# A nanobody against the ATP synthase epsilon chain

The target is the epsilon chain of ATP synthase from Planctomycetia, a small subunit of the enzyme that makes ATP.

Target sequence: MSDLRCVVVTPEQTELDVTADSITVPLFDGEMGILKGHSPLVGRLGYGALNVKNASQTDSYFIEGGFVQVSENVVSVLTDKLVPLSDITAQAASDAMQAALAMPMSKPEDTVVRTKAVSRAQAMTRVAG

The binder is a nanobody of 122 residues, with three binding loops (CDR1, CDR2 and CDR3) on a supporting framework.

Starting binder sequence: QVQLQESGGGLVQAGGSLRLSCAASGTTSPIDLMGWYRQAPGKEREFVATILVTGHTNYADSVKGRFTISRDNAKNTVYLQMNSLKPEDTAVYYCAVAHLKDVLPEGEFDYWGQGTQVTVSS

Predicted complex (target, then binder):
Amino acid sequence: MSDLRCVVVTPEQTELDVTADSITVPLFDGEMGILKGHSPLVGRLGYGALNVKNASQTDSYFIEGGFVQVSENVVSVLTDKLVPLSDITAQAASDAMQAALAMPMSKPEDTVVRTKAVSRAQAMTRVAG
Amino acid sequence: QVQLQESGGGLVQAGGSLRLSCAASGTTSPIDLMGWYRQAPGKEREFVATILVTGHTNYADSVKGRFTISRDNAKNTVYLQMNSLKPEDTAVYYCAVAHLKDVLPEGEFDYWGQGTQVTVSS
């Protein structure tokens, strides 16, 4: 049985390709843990932390949407960028919320963009501690 | 405003093959996730296969080794080659797609096709 792997790609390139003991992904409707032997899966990512645990170390990243597939012990994450969770500070979360709340609300398409920005800022607040 | 058109369904004898196609129109950007689901009468819709824009594929256990998903990014078209068909594969097959940067997600996929019937006779 192959080791569990976490492969994070953007449309442009592979950002991460590592082995792991466990992987946690931020599905749009809740967190999900993935271990070796997991059945095939496709999921949609929301805003939150990708956690990659290997031995005593956990490497964590902030995800801003995307997709996850699990196939034959490979967890493939497609997202626009991979941001270390340490970059998500309380100040960054506050700035993101202020920017989101300043967005226009006059048209239906504005509401979608603003709602996504608020959701992102809320997720940043949760992970910043 | 993505519109999906499935084709390639029909009646086939057990052991036979079919190739489904789904063309996406109404978008200029590559579709990030494309997939196939199926629903038999009286059953829940089930995952069959998905493919990322990068070419990474995923298959349900029930179809591994028999079905192959592929895509043509220039045509925004996804294909499902179905070999060694069984009566249990009889279902309406739906194409589904999603974008990384699209509308607020209400599920795994943003757009669904109307479906194409696949019937496998014994």
């Amino acid at each position: 049985m192959s080791d569990l792997r976490c492969v994070v790609v953007t449309p442009e390139q592979t950002e991460l390709d590592v082995t792991a003991d466990s992987i946690t992904v931020p599905l749009f409707d809740g967190e999900m843990g993935i271990l070796k032997g997991h059945s095939p899966l496709v999921g949609r990512l929301g805003y939150g932390a990708l956690n990659v645990k290997n031995a005593s170390q956990t490497d964590s990243y902030f995800i801003e949407g995307g997709f996850v597939q699990v196939s034959e012990n490979v967890v493939s994450v497609l997202t626009d960028k991979l941001v270390p969770l340490s970059d998500i500070t309380a100040q960054a979360a506050s700035d993101a919320m202020q920017a989101a709340l300043a967005m226009p609300m006059s048209k239906p398409e504005d509401t979608v963009v603003r709602t996504k920005a608020v959701s992102r800022a809320q997720a940043m607040t949760r992970v910043a501690g | 405003q993505v519109q999906l058109q499935e084709s390639g369904g029909g009646l086939v004898q057990a052991g036979g093959s079919l190739r489904l196609s789904c063309a996406a129109s109404g978008t200029t950007s590559p579709i990030d996730l494309m997939g196939w689901y199926r629903q038999a009468p009286g059953k829940e819709r089930e995952f069959v296969a998905t493919i990322l824009v990068t070419g990474h594929t995923n298959y349900a256990d029930s179809v591994k080794g028999r079905f192959t998903i592929s895509r043509d990014n220039a045509k925004n078209t996804v294909y499902l080659q179905m070999n060694s068909l069984k009566p249990e594969d009889t279902a309406v097959y739906y194409c589904a797609v999603a974008h990384l940067k699209d509308v607020l997600p209400e599920g795994e996929f943003d757009y669904w096709g109307q479906g194409t019937q696949v019937t496998v006779s014994s």

The site lies mostly on the target's strands, which present nonpolar Val42, Phe67 and Leu78 alongside polar Gln69 and charged Arg44 and Asp80. It extends to nearby loops and to a helix bearing Val112, Thr115 and Lys116. Numbering runs sequentially along each chain and follows no antibody scheme.

All complexes here are modeled, and every binding outcome is a prediction drawn from them, with nothing measured. Each variant is built on the running best, initially the starting binder, and compared with it.

## CDR2 and CDR3 on the target's strands

The first variant changes His56 to Ser in CDR2, where the histidine has a backbone hydrogen bond with target Gln69. Against the running best, this is predicted to leave binding about the same. Serine keeps that bond and adds a side-chain bond to Gln69. Elsewhere, binder Leu104 reaches target Ser119 while binder Leu100 loses target Pro11. The histidine ring seems dispensable, but the substitution is not kept.

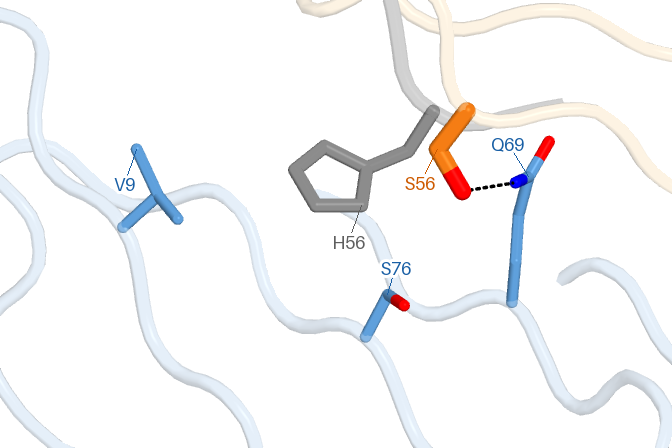
His56 to Ser near target Val9, Gln69 and Ser76, with the old side chain gray, the new one orange and target residues blue. Only one of the repeated predictions is pictured each time, with dashes for its possible hydrogen bonds; the text follows the consensus of the predictions, so the two can differ.

Let's talk about Leu52 to His, which replaces a CDR2 side chain resting on target Gln69 and Leu78. It is predicted to hurt binding badly. The variant has no reliable modeled position on the target, so its contacts cannot be read. A flat, polar ring is probably a poor substitute for leucine against the oily side chain of Leu78.

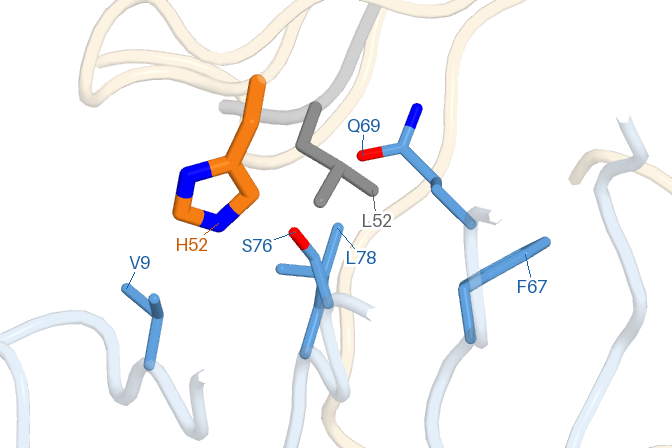
Leu52 to His, with target Phe67, Gln69 and Leu78.

In CDR3, Leu100 lies against target Pro11, Gly66, Phe67, Leu78 and Thr79. Our model suggests that Leu100 to Met enhances recognition of the target. Methionine holds all those contacts and extends to target Asp80, while binder Lys64 now packs against target Glu72. A longer, flexible, still nonpolar side chain probably fits this patch more fully. The variant becomes the running best.

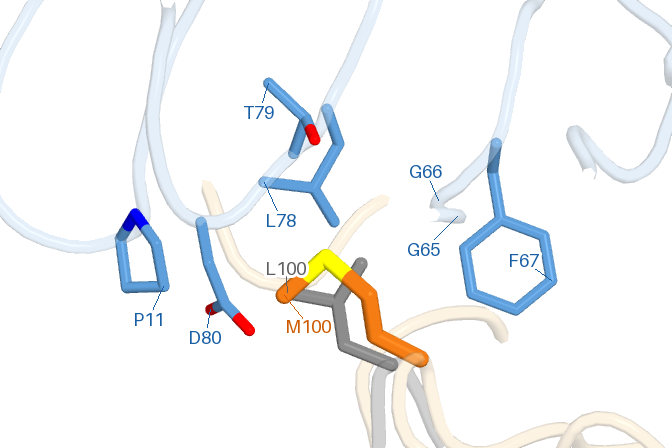
Leu100 to Met, with target Pro11, Gly66, Phe67, Leu78, Thr79 and Asp80.

Next comes Leu52 to Thr, again at the binder's contact with target Gln69 and Leu78. When it is introduced into the running best, predicted binding declines steeply, and no dependable complex emerges. Threonine is shorter and carries a hydroxyl, so it may leave uncovered the surface that leucine buries.

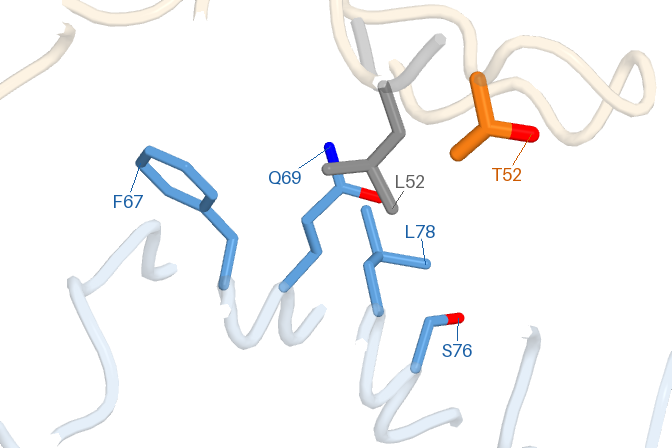
Leu52 to Thr, with target Phe67, Gln69, Ser76 and Leu78.

## Around target Arg44, Gln69 and Lys116

Binder Gly107, in CDR3, only grazes target Phe28 and Arg44. The binder is modified by Gly107 to Ile, and its predicted affinity falls. Ile107 and binder Glu108 gain backbone hydrogen bonds with Arg44, and binder Asp32 reaches target Leu78, but Glu108 leaves target Gly43. These contacts do not readily explain the decline. Glycine allows backbone angles that isoleucine resists, so the loop may be strained. Gly107 stays.

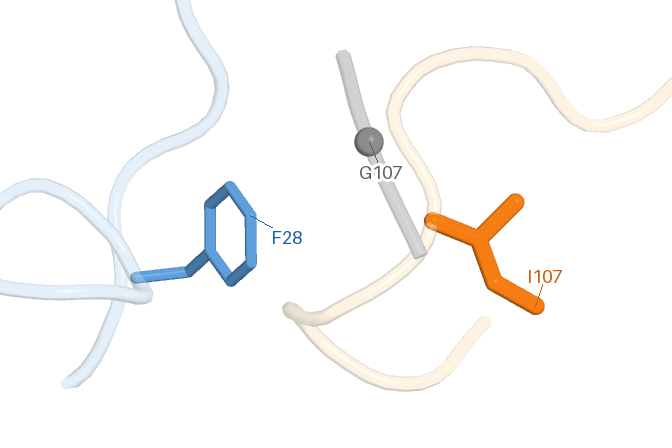
Gly107 to Ile beside target Phe28.

Thr57 to Gln changes a CDR2 residue that just brushes target Gln69 and Ser71. Against the running best, it is predicted to give an essentially unchanged binder. Glutamine touches the same residues just as lightly, so its extra length apparently finds no partner. Thr57 remains.

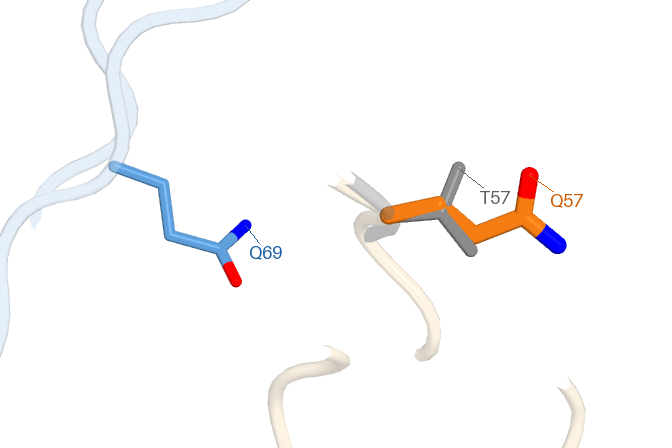
Thr57 to Gln near target Gln69.

Consider Val103 to Glu, at a CDR3 position in faint contact with target Arg44 and Lys116. It is not predicted to change binding appreciably. Glutamate skims target Val112 and Lys116 without forming a salt bridge. Binder Asp32 and His56 pick up target Leu78 and Ser76, respectively, and binder Lys64 loses its packing on target Glu72. Merely placing a negative charge near positive ones seems to earn little, and Val103 stays.

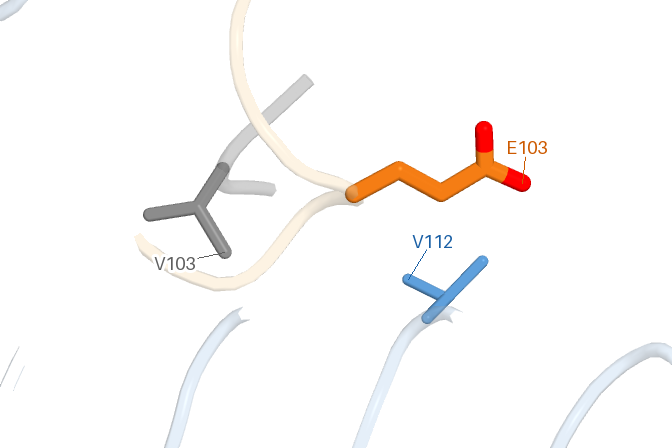
Val103 to Glu near target Val112, with the old binder laid onto the new pose.

## The binding loops across the site

One variant combines Val53 to Ile, Tyr59 to Asp and Met100 to Val. Binder Val53 rests on target Leu78, Tyr59 is marginally in touch with target Pro40, and Met100 spans the patch around target Phe67. Our model suggests that the combination severely hinders recognition, and it yields no trustworthy placement. Shortening residue 100 could plausibly empty that patch, but none of these substitutions is tested alone, so the cause stays open.

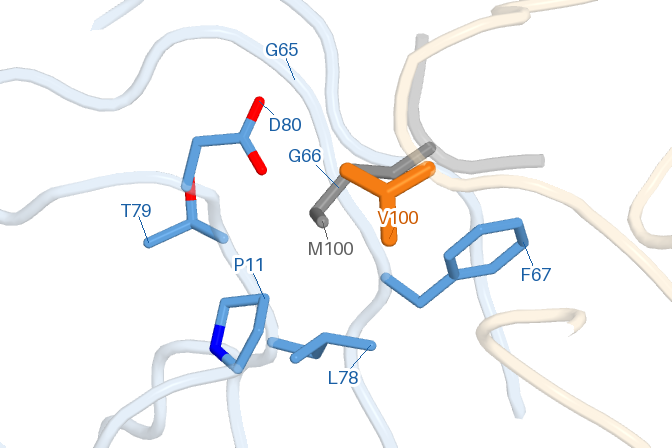
Met100 to Val, with target Pro11, Phe67, Leu78 and Asp80.

His99, in CDR3, has a backbone hydrogen bond with target Arg44. When His99 to Asn is introduced into the running best, predicted binding improves. The bond to Arg44 survives, and binder Asp32 gains contact with target Leu78. A backbone bond to target Lys116 passes from binder Lys101 to Val103. Since asparagine adds no contact of its own, it may act indirectly, letting the loop settle more favorably. This is the new running best, carrying Asn99 and Met100.

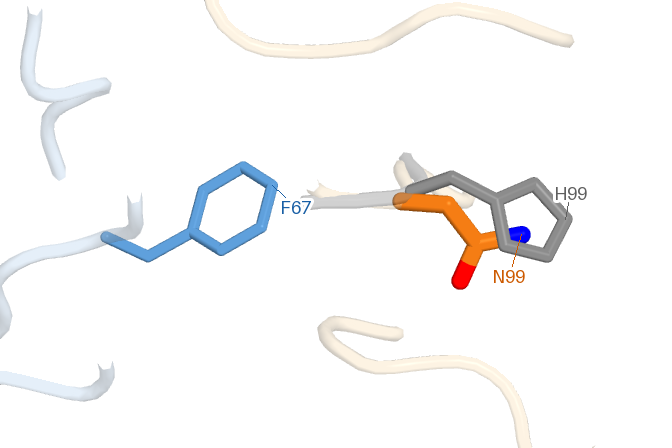
His99 to Asn near target Phe67.

The binder is next modified by Leu52 to Arg, Gly107 to Asp and Phe109 to Trp. Leu52 covers target Gln69 and Leu78, Gly107 now has a backbone hydrogen bond with target Arg44, and Phe109 barely reaches Arg44. Predicted affinity falls sharply, leaving no credible complex to inspect. A charge at position 52 and the loss of Gly107 are both suspect, given the earlier variants, but their shares cannot be separated from that of Trp109.

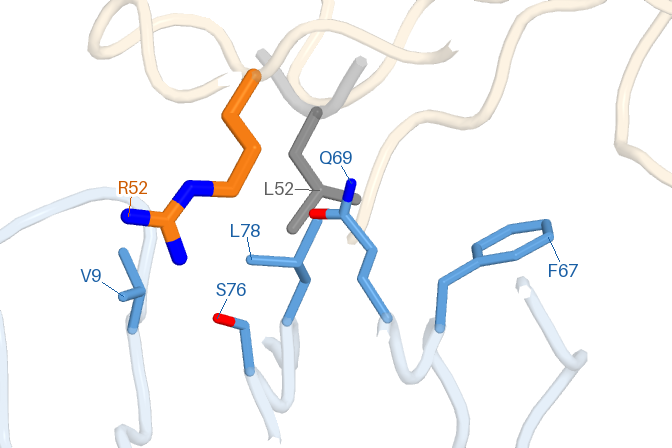
Leu52 to Arg, with target Phe67, Gln69 and Leu78.

Another variant joins Asp32 to Gly and Leu33 to Phe in CDR1 with Asn58 to Arg in CDR2. Asp32 lies on target Phe67 and Leu78, and Leu33 on target Val42 and Phe67. Asn58 hydrogen-bonds to the backbone of target Leu41 and touches target Gln69 and Ser71. Against the running best, this is predicted to leave a far poorer binder, whose position is uncertain. Removing one contacting side chain and enlarging two others may spoil a close fit, though no single substitution can be blamed.

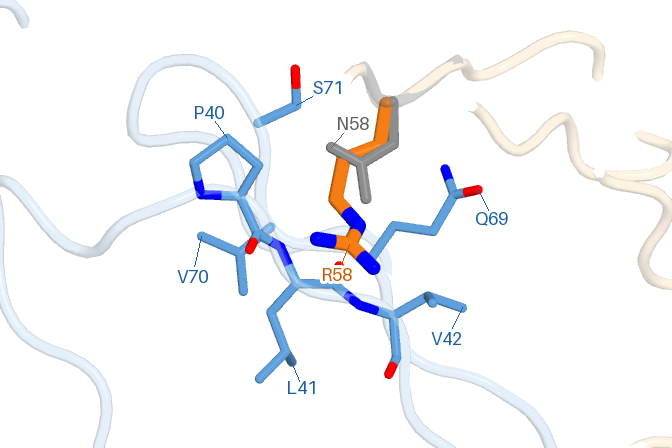
Asn58 to Arg near target Leu41, Val42, Gln69 and Ser71, with the variant laid onto the earlier design's pose.

## CDR2 beside target Gln69 and Pro40

Let's return to His56 to Ser, now alongside Asn99 and Met100, with the histidine still sharing a backbone bond with target Gln69. It is predicted to make little difference to binding. Serine preserves that bond and makes another with target Ser76, while binder Val53 slips off target Leu78. Gain and loss may cancel, and the running best stands.

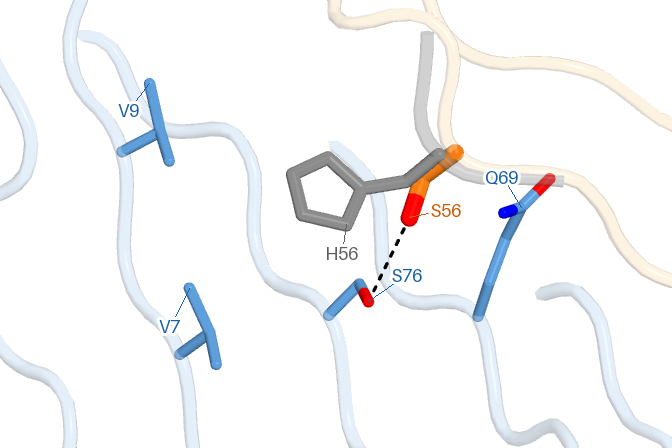
His56 to Ser, with target Val7, Val9, Gln69 and Ser76.

Thr57 to Val swaps a hydroxyl for a methyl where the binder lightly meets target Gln69 and Ser71. Our model suggests that it hardly affects recognition. Valine's contacts are equally faint. With glutamine also tolerated, this side chain probably contributes little to the interface, and threonine is retained.

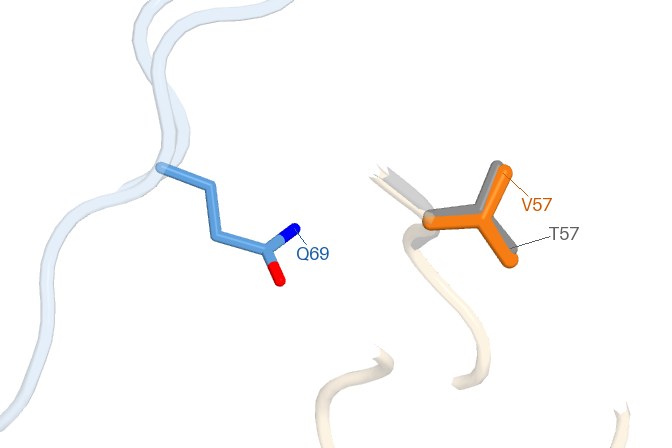
Thr57 to Val near target Gln69.

Binder Tyr59 makes only glancing contact with target Pro40. When Tyr59 to Lys enters the running best, predicted binding holds steady. Lysine stays just as peripheral, suggesting that the target makes little use of either the ring or the positive charge. The substitution is set aside.

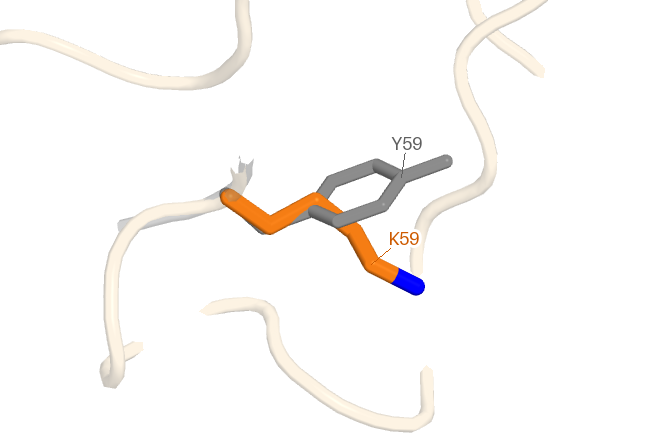
Tyr59 to Lys, with no target residue close enough to be drawn.

With Leu52 to Pro, the binder is again modified where it presses on target Gln69 and Leu78. Its predicted affinity drops a long way, and the model cannot place it with confidence. Proline is nonpolar, but it is short and constrains the backbone. Taken with histidine and threonine, this suggests that the position needs leucine's reach and shape as well as its oiliness.

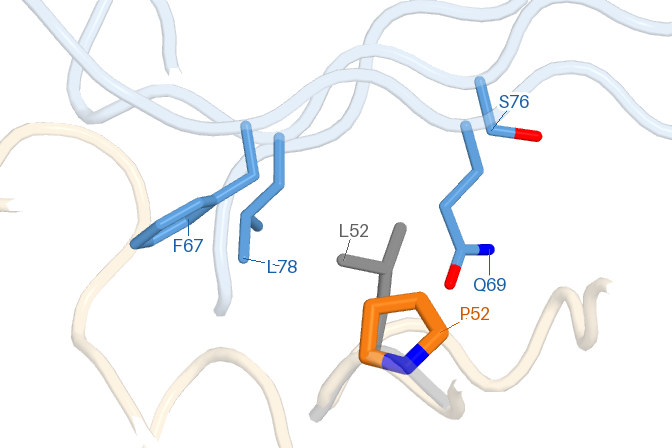
Leu52 to Pro near target Phe67, Gln69 and Leu78, with the variant laid onto the earlier design's pose.

## From target Val42 to the helix

Leu33 to Thr alters the CDR1 residue that bridges target Val42 and Phe67. Against the running best, it is predicted to make a much poorer binder. Threonine still touches Phe67 but no longer reaches Val42. The shorter, more polar side chain likely leaves a gap in this nonpolar contact, and Leu33 stays.

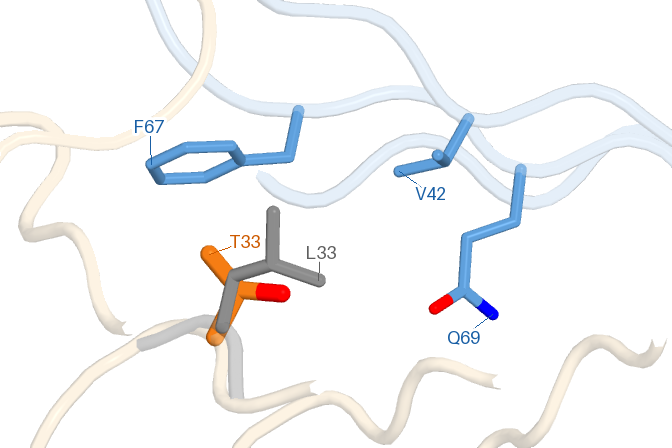
Leu33 to Thr, with target Val42, Phe67 and Gln69.

Now consider His56 to Ser, Tyr59 to His and Leu104 to Ile together. Binder His56 has its backbone bond with target Gln69, Tyr59 grazes target Pro40, and Leu104 lies on the target helix at Val112, Thr115 and Lys116. The combination is predicted to help binding, and it becomes the running best.

Ser56 keeps the backbone bond and adds hydrogen bonds to target Gln69 and Ser76. His59 remains peripheral, and Ile104 keeps Val112 and Thr115 but releases Lys116. Binder Ile51 gains a backbone bond with Gln69, while Val53 loses target Leu78. The richer bonding around Gln69 may contribute, but Ser56 alone is neutral and the other substitutions are not isolated, so the credit belongs to the set.

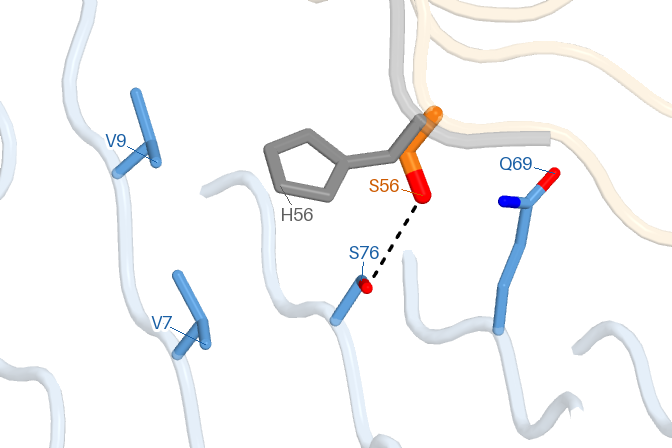
His56 to Ser within the combined variant, with target Val7, Val9, Gln69 and Ser76.

Binder Val103 now has a backbone hydrogen bond with target Lys116. Our model suggests that Val103 to Thr leaves recognition about the same. Threonine retains that bond and adds one to target Arg44. The new bond may simply replace one that water would provide, and the substitution is not carried forward.

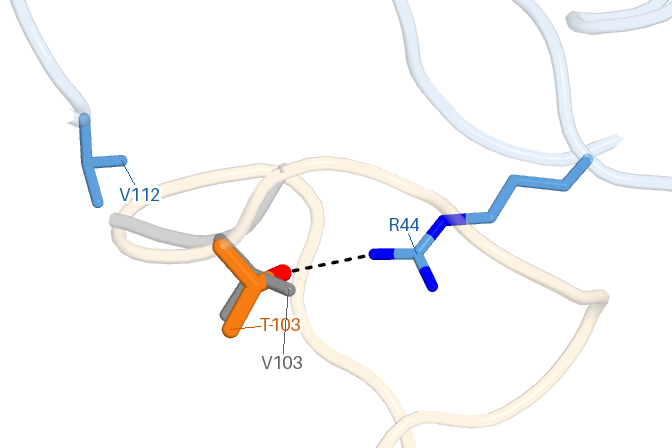
Val103 to Thr, with target Arg44 and Val112.

## What the target wants from a binder

The best design overall carries His56 to Ser, Tyr59 to His, His99 to Asn, Leu100 to Met and Leu104 to Ile. It is predicted to bind far better than the starting binder, with a confidently modeled interface.

Final binder sequence: QVQLQESGGGLVQAGGSLRLSCAASGTTSPIDLMGWYRQAPGKEREFVATILVTGSTNHADSVKGRFTISRDNAKNTVYLQMNSLKPEDTAVYYCAVANMKDVIPEGEFDYWGQGTQVTVSS

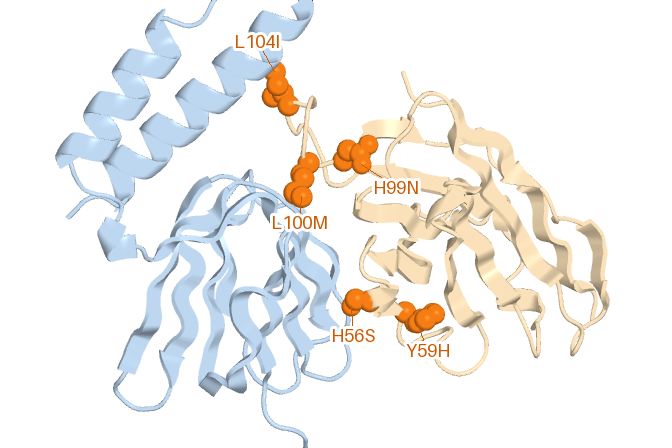
The whole final complex, with the target pale blue, the binder pale orange and side chains that differ from the start as orange spheres.

The predictions favor long, nonpolar side chains over target Val42, Phe67 and Leu78: leucine at binder positions 33 and 52, and methionine at 100. In CDR3, they prefer asparagine to histidine at 99 and glycine to isoleucine at 107, probably for the sake of loop shape. Ser56, His59 and Ile104 are favored as a group.

Around this core, the modeled complex has binder Thr50, Ile51 and Ser56 hydrogen-bonded to target Gln69, and binder Asn58 to the backbone of target Leu41. Salt bridges link binder Lys64, Lys101 and Asp110 to target Glu72, Asp80 and Arg44, respectively, though no variant tests them. Binder positions 57, 59 and 103 tolerate the single substitutions tried, with no predicted gain.

Above all, the predictions argue against short or polar replacements for Leu33 and Leu52. They also caution against trusting an added hydrogen bond or nearby charge on its own, since this target appears to reward a close nonpolar fit more dependably.